Scientist: The target is the catalytic subunit of molybdopterin synthase from Pseudomonadota: MKEFNITPNIVSLQSISAMVENNGIGARSVFEGIVRNTNDGHEVKKLEYECYESLAIKEGDQILDEAIEKFDLIDAFCVHRVGTLEIGETAVIVVTTSGHRDQSFKGCRYIIDEVKVRVPIWKKEHYADGETEWLKGAG

The starting design is a 63-residue minibinder: GREERRQAKLRKHYETAGPMHADVDQIGEHAGTFSEEDVAELDAFVQKIYARMVAEVEAEFAQ

Backbone model:
């Protein structure tokens, strides 16, 4: 299975666990990007994510294709949330499956690193002092 | 004063717009699927974010 998605809805690992059955899977790796209460010394209250969805999906699909080919993945999944997120909510989930663990680890890392660089996602951080800042980057 | 705070917020948002457009240029350099037209659409998208930031400041100080 390969899917890159952008959603305003709450995301969870439970929706990922319903992925396609495959008896060749010997490993699954999961990355969750979670909203923290601090960033670079600032106390963060919430995040807002903005994304140019059509181009994000276009580039995201290509990133997943690359990861599958480079690391012999069976499944590659990425979902990034948009809209307003509270502290502790999940902003992004990456799931990779493969025959052996090393492939899934490397594939998972590749996907999140490339998404952060290549996919048009920006976030607005809201700080405890009432100030805000727009930053480039998933997760 | 109030006008000084308004101008400070507008200046901060103006200074944010340049880095956001530079981010679009970086995406265009690293993305494998984007045409020049796609990059122009991203520039327009960032400009809309900037326009919204300005509108939020104007709304805050209109009361």
């Amino acid at each position: 299975m390969k899917e890159f998605n952008i959603t305003p809805n709450i995301v969870s690992l439970q929706s990922i666990s319903a992925m396609v059955e495959n008896n060749g899977i010997g490993a699954r790796s999961v990355f969750e990007g979670i909203v923290r209460n601090t960033n670079d010394g600032h106390e963060v209250k919430k995040l807002e994510y903005e994304c140019y969805e059509s181009l994000a999906i276009k580039e995201g699909d290509q990133i997943l294709d690359e990861a599958i080919e480079k690391f012999d993945l069976i499944d590659a999944f990425c979902v990034h949330r948009v809209g307003t997120l509270e502290i502790g909510e999940t902003a992004v989930i990456v799931v990779t499956t493969s025959g052996h663990r090393d492939q899934s680890f490397k594939g998972c890392r590749y996907i999140i690193d490339e998404v952060k660089v290549r996919v048009p996602i920006w976030k607005k951080e809201h700080y405890a002092d009432g100030e805000t800042e727009w930053l480039k980057g998933a997760g | 004063g109030r006008e000084e705070r308004r101008q400070a917020k507008l200046r901060k948002h103006y200074e944010t717009a340049g880095p956001m457009h530079a981010d679009v240029d970086q995406i265009g350099e690293h993305a494998g699927t984007f045409s020049e037209e796609d990059v122009a659409e991203l520039d327009a998208f960032v400009q809309k974010i900037y326009a919204r930031m300005v509108a939020e400041v104007e709304a805050e100080f209109a009361q």

Where do they meet?

Colleague: Two binder helices and their connecting loop cover the site. The helices lie against the target's strand residues Trp122 and Trp134 and loop residues Tyr52 and Pro120, while the binder's loop meets a target helix bearing Leu55, Lys58 and Glu59. All structures and outcomes here are computed predictions, plausible but unconfirmed by measurement.

Scientist: What do T33Q and F34L do in the binder's loop?

Colleague: They bring a large predicted loss, with no reliable pose. Thr33 originally hydrogen-bonds to target Lys58 and Glu59, and Phe34 rests on target Leu55, Glu59 and Pro120. A longer polar side chain and a smaller hydrophobe may both fit poorly.

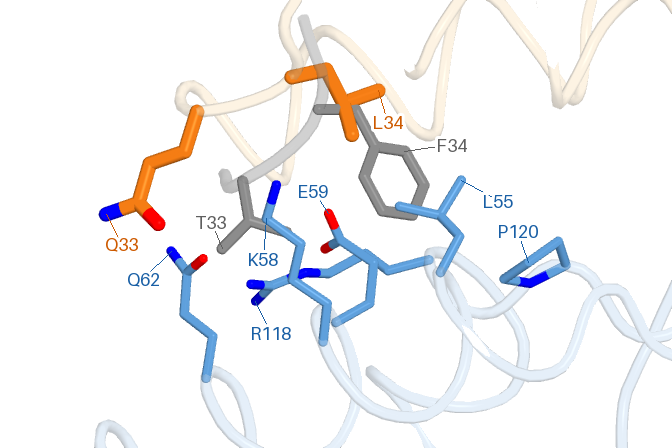
T33Q and F34L near target Leu55, Lys58, Glu59 and Pro120, with old side chains gray, new ones orange and target residues blue. Dashes in these pictures mark polar contacts in a single prediction; the text counts only contacts that most of the models share.

Scientist: And V46R with M53R, in the second helix?

Colleague: That design scores far below the start and has no dependable placement. Val46 and Met53 cover target Trp122 and Trp134 respectively, and burying charges there is probably costly.

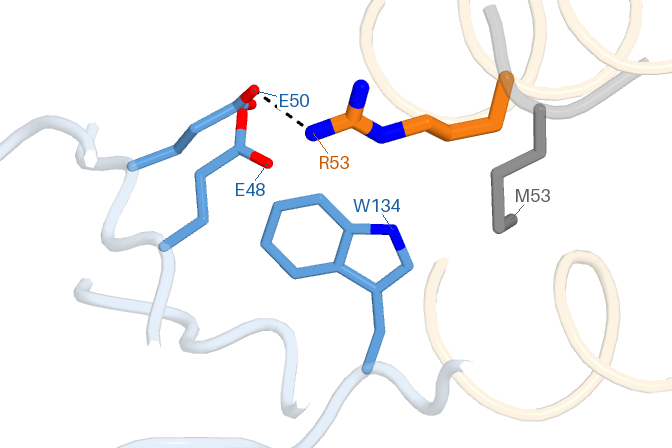
M53R near target Glu48, Glu50 and Trp134.

Scientist: How about A31W with V46I?

Colleague: It is expected to be a much weaker binder, its position uncertain. Ala31 lies against target Glu59, where tryptophan may not fit, though isoleucine could also crowd target Trp122.

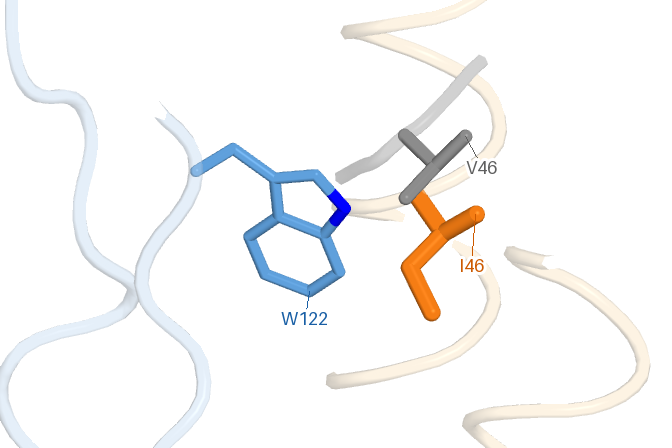
V46I beside target Trp122.

Scientist: What about H30N and A31R, where the first helix ends?

Colleague: A predicted loss. His30 normally touches target Val117. Arg31 could in principle pair with target Glu59, but no trustworthy pose emerges to support that.

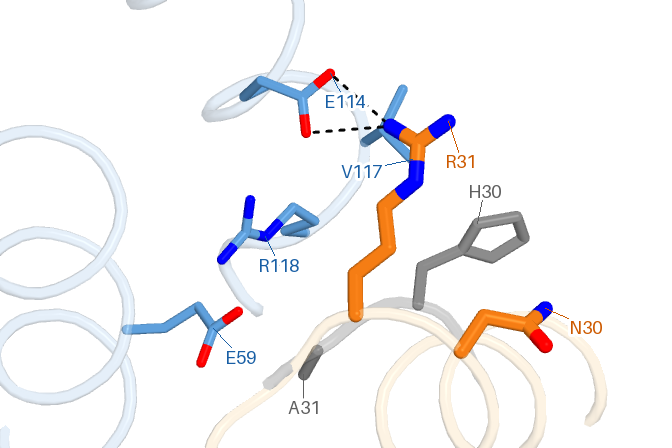
H30N and A31R near target Glu59, Val117 and Arg118.

Scientist: Suppose we take K12E and D38G, one in each helix?

Colleague: The design falls far below the start in score, without a settled pose. Both mutations remove salt bridges, Lys12's to target Glu131 and Asp38's to target Lys58. Glycine may also loosen the helix.

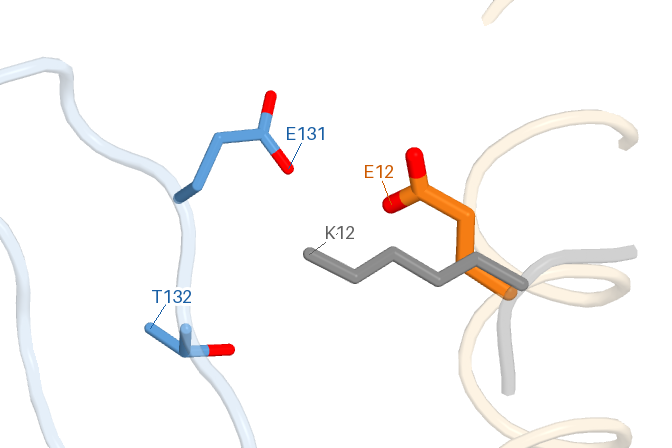
K12E near target Glu131 and Thr132.

Scientist: And H30N with G32K?

Colleague: This is expected to be a stronger binder and becomes the working design. Lys32 keeps glycine's backbone hydrogen bond to target Glu59 and adds packing against target Arg118, while Asn30 only grazes the target. The added surface may explain the gain, though neither mutation appears alone.

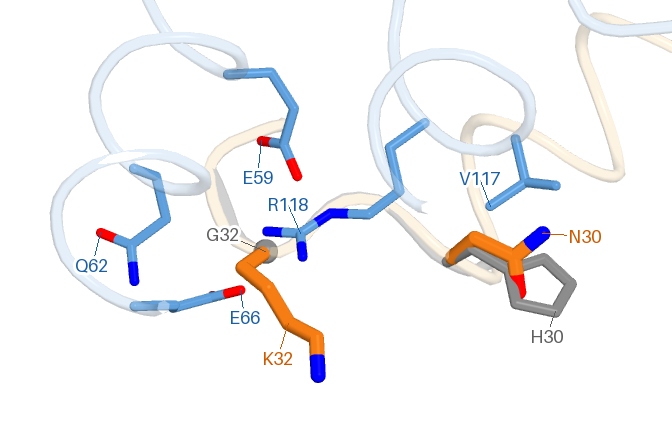
H30N and G32K near target Glu59, Gln62, Val117 and Arg118.

Scientist: What happens when A31R and E41L are added?

Colleague: The prediction is a large loss, with no clear pose. Leucine cannot reproduce Glu41's hydrogen bond to target Tyr52, and arginine again replaces the compact Ala31. Either could contribute.

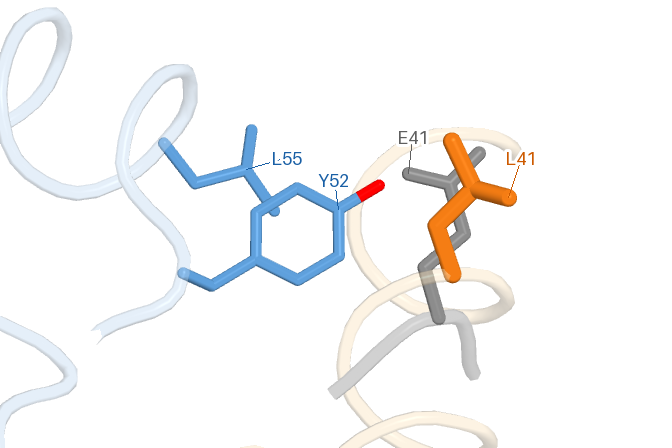
E41L near target Tyr52 and Leu55.

Scientist: How do E41A and D43H fare, in the second helix?

Colleague: They score above the working design, and both carry forward. Ala41 still sits against target Tyr52, so the hydrogen bond seems dispensable. Position 43 has no lasting target contact before or after, leaving the gain unexplained by contacts.

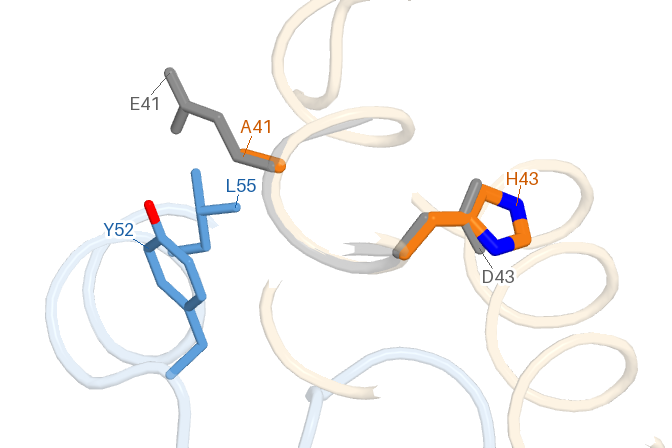
E41A and D43H, with target Tyr52 and Leu55.

Scientist: What of D23E with L42W?

Colleague: Expect a much weaker binder. Trp42 keeps leucine's contacts with target Tyr52, Leu55 and Pro120 and reaches target Trp122, but Glu23 leaves that tryptophan. The binder's Met20 and Ile27 also lose target Trp134 and Pro120 respectively, suggesting that extra bulk displaces the first helix.

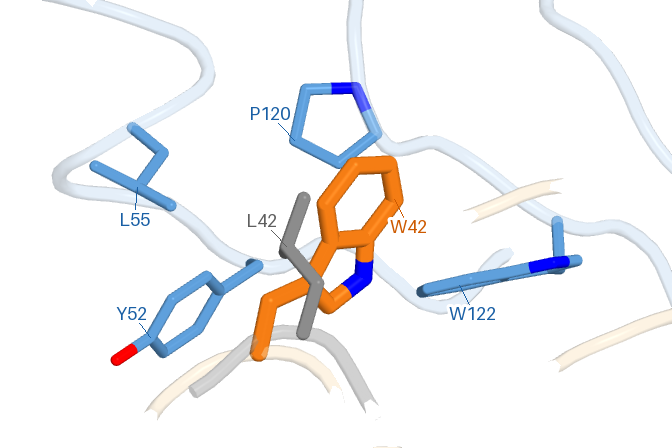
L42W among target Tyr52, Leu55, Pro120 and Trp122.

Scientist: And I27V with A31I?

Colleague: The predicted loss is large. Ile27 spans target Pro120, Trp122 and Lys136, whereas the shorter valine holds none of them. Ile31 adds contact with target Arg118, but the neighboring Lys32 loses its backbone bond to target Glu59.

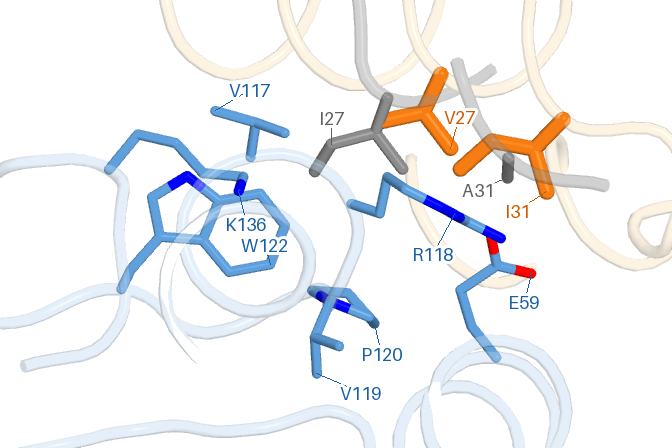
I27V and A31I near target Glu59, Arg118, Pro120, Trp122 and Lys136.

Scientist: Where do D23S and I49L leave us?

Colleague: Their score is about level with the working design, which stays. Ser23 hydrogen-bonds to target Trp122, and Leu49 keeps target Trp134 while reaching Glu50 and Trp122 there. These modest substitutions seem tolerated, though the added contact yields no predicted benefit.

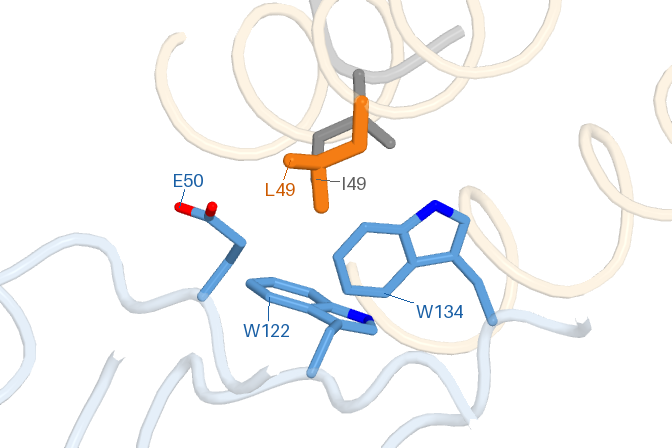
I49L beside target Glu50, Trp122 and Trp134.

Scientist: What about A31R with V46M?

Colleague: That scores far below the working design. Arg31 hardly reaches target Glu59, where alanine nestles. Met46 stays on target Trp122, but the binder's Asp23 loses that contact and its Phe45 leaves target Glu50. The longer side chains may disturb the fit.

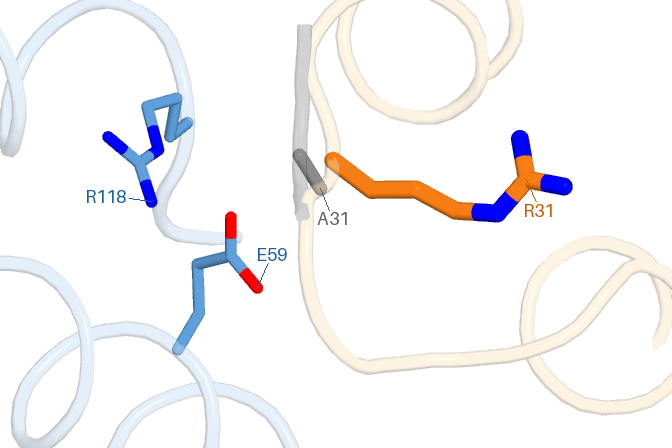
A31R near target Glu59 and Arg118.

Scientist: And D38L with V46N?

Colleague: It is predicted to be a far weaker binder, with no credible pose. Leucine cannot form Asp38's salt bridge to target Lys58, and asparagine puts a polar group where valine meets target Trp122.

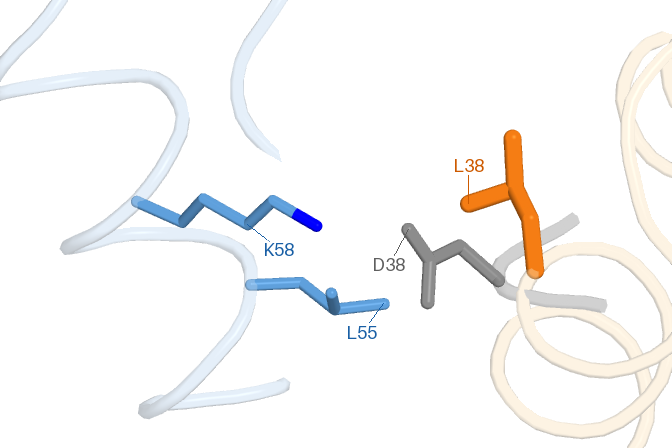
D38L laid onto the earlier design's pose, near target Leu55 and Lys58.

Scientist: How does K32L with M53Y compare?

Colleague: It gives a predicted loss. Leu32 retains lysine's contacts with target Glu59, Gln62 and Arg118, though it lacks the charge. Tyr53 shifts from target Trp134 to Lys124, so losing methionine's packing is one possible cause.

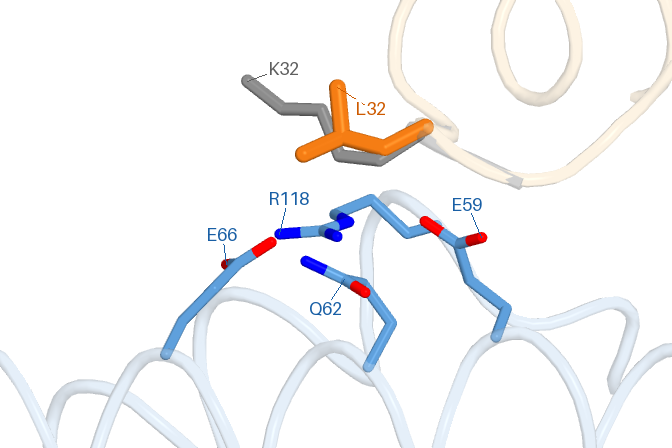
K32L near target Glu59, Gln62, Glu66 and Arg118.

Scientist: What do Y14H and P19D do in the first helix?

Colleague: They produce a predicted gain and join the working design. Neither position steadily touches the target, before or after. Elsewhere, Ile27 picks up target Arg118 and Lys12 loses its hydrogen bond to target Thr132's backbone. Removing proline may regularize the helix, but the contacts do not establish a cause.

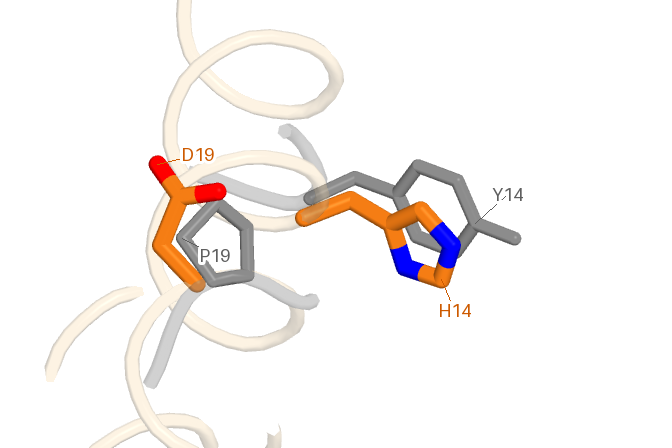
Y14H and P19D, with no target residue close enough to draw.

Scientist: And D23W with I27V?

Colleague: The pair scores below the working design. Trp23 reaches target Val117 but gives up aspartate's hydrogen bond to target Trp122. Val27 merely brushes target Val117 and Arg118, abandoning the Pro120, Trp122 and Lys136 surface. New hydrogen bonds from the binder's Gln26 and Asn30 apparently do not compensate.

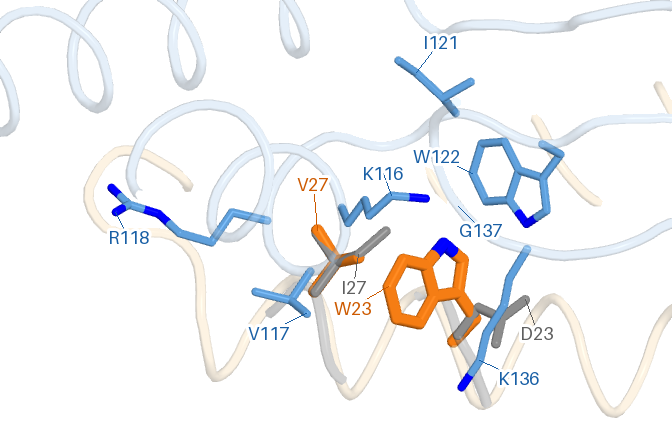
D23W and I27V near target Val117, Arg118, Trp122 and Lys136.

Scientist: What about V46D with M53F?

Colleague: A large loss is predicted. Phe53 stays on target Trp134, but Asp46 no longer holds target Trp122, and the binder's Asp23 loses it too. A carboxylate probably suits that aromatic surface poorly.

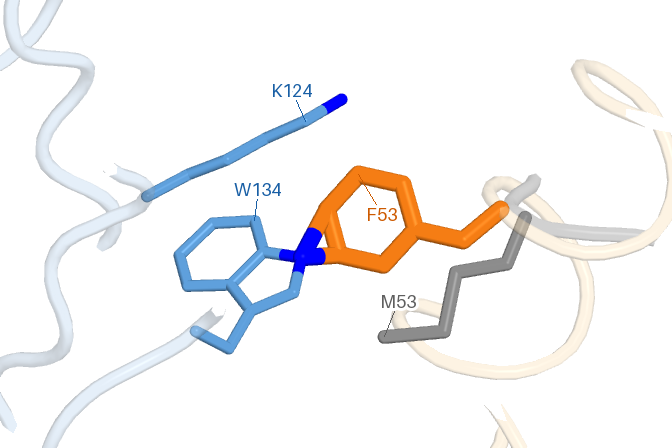
M53F near target Lys124 and Trp134.

Scientist: Which design comes out best overall?

Colleague: The one carrying Y14H, P19D, H30N, G32K, E41A and D43H. It has a confidently modelled interface and is expected to be a much stronger binder than the start: GREERRQAKLRKHHETAGDMHADVDQIGENAKTFSEEDVAALHAFVQKIYARMVAEVEAEFAQ

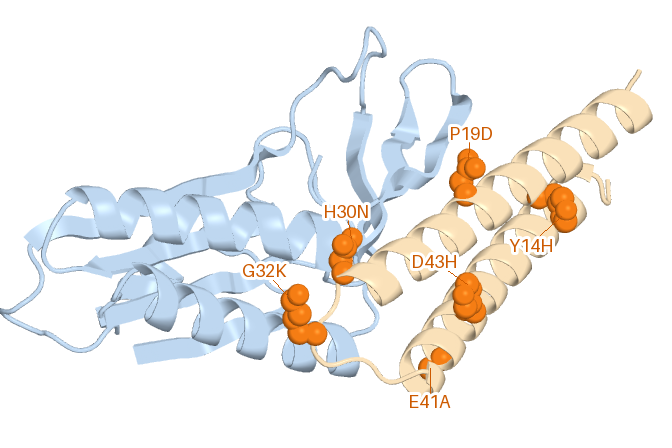
The final complex, with the target pale blue, the binder pale orange and the changed side chains as orange spheres.

Scientist: So what does this target want from a binder?

Colleague: The predictions favor closely fitted hydrophobic side chains: the binder's Met20, Val24, Ile27, Phe45, Val46, Ile49 and Met53 around the target's two tryptophans, and Phe34 and Leu42 over target Leu55 and Pro120. Leucine also seems acceptable at binder position 49, and a small hydrogen-bonding residue suits 23.

In the binder's loop, they favor a compact Ala31, with Lys32 and Thr33 hydrogen-bonding to target Glu59. The binder's Asp38, Arg52 and Glu56 supply salt bridges to target Lys58, Glu50 and Lys124 respectively, while alanine suffices at 41.

They disfavor enlarging binder positions 31 or 42, shortening Ile27, replacing Met53, and putting bulkier or polar groups at 46. Since the mutations come in pairs, these are patterns across designs, and no single residue's effect is isolated.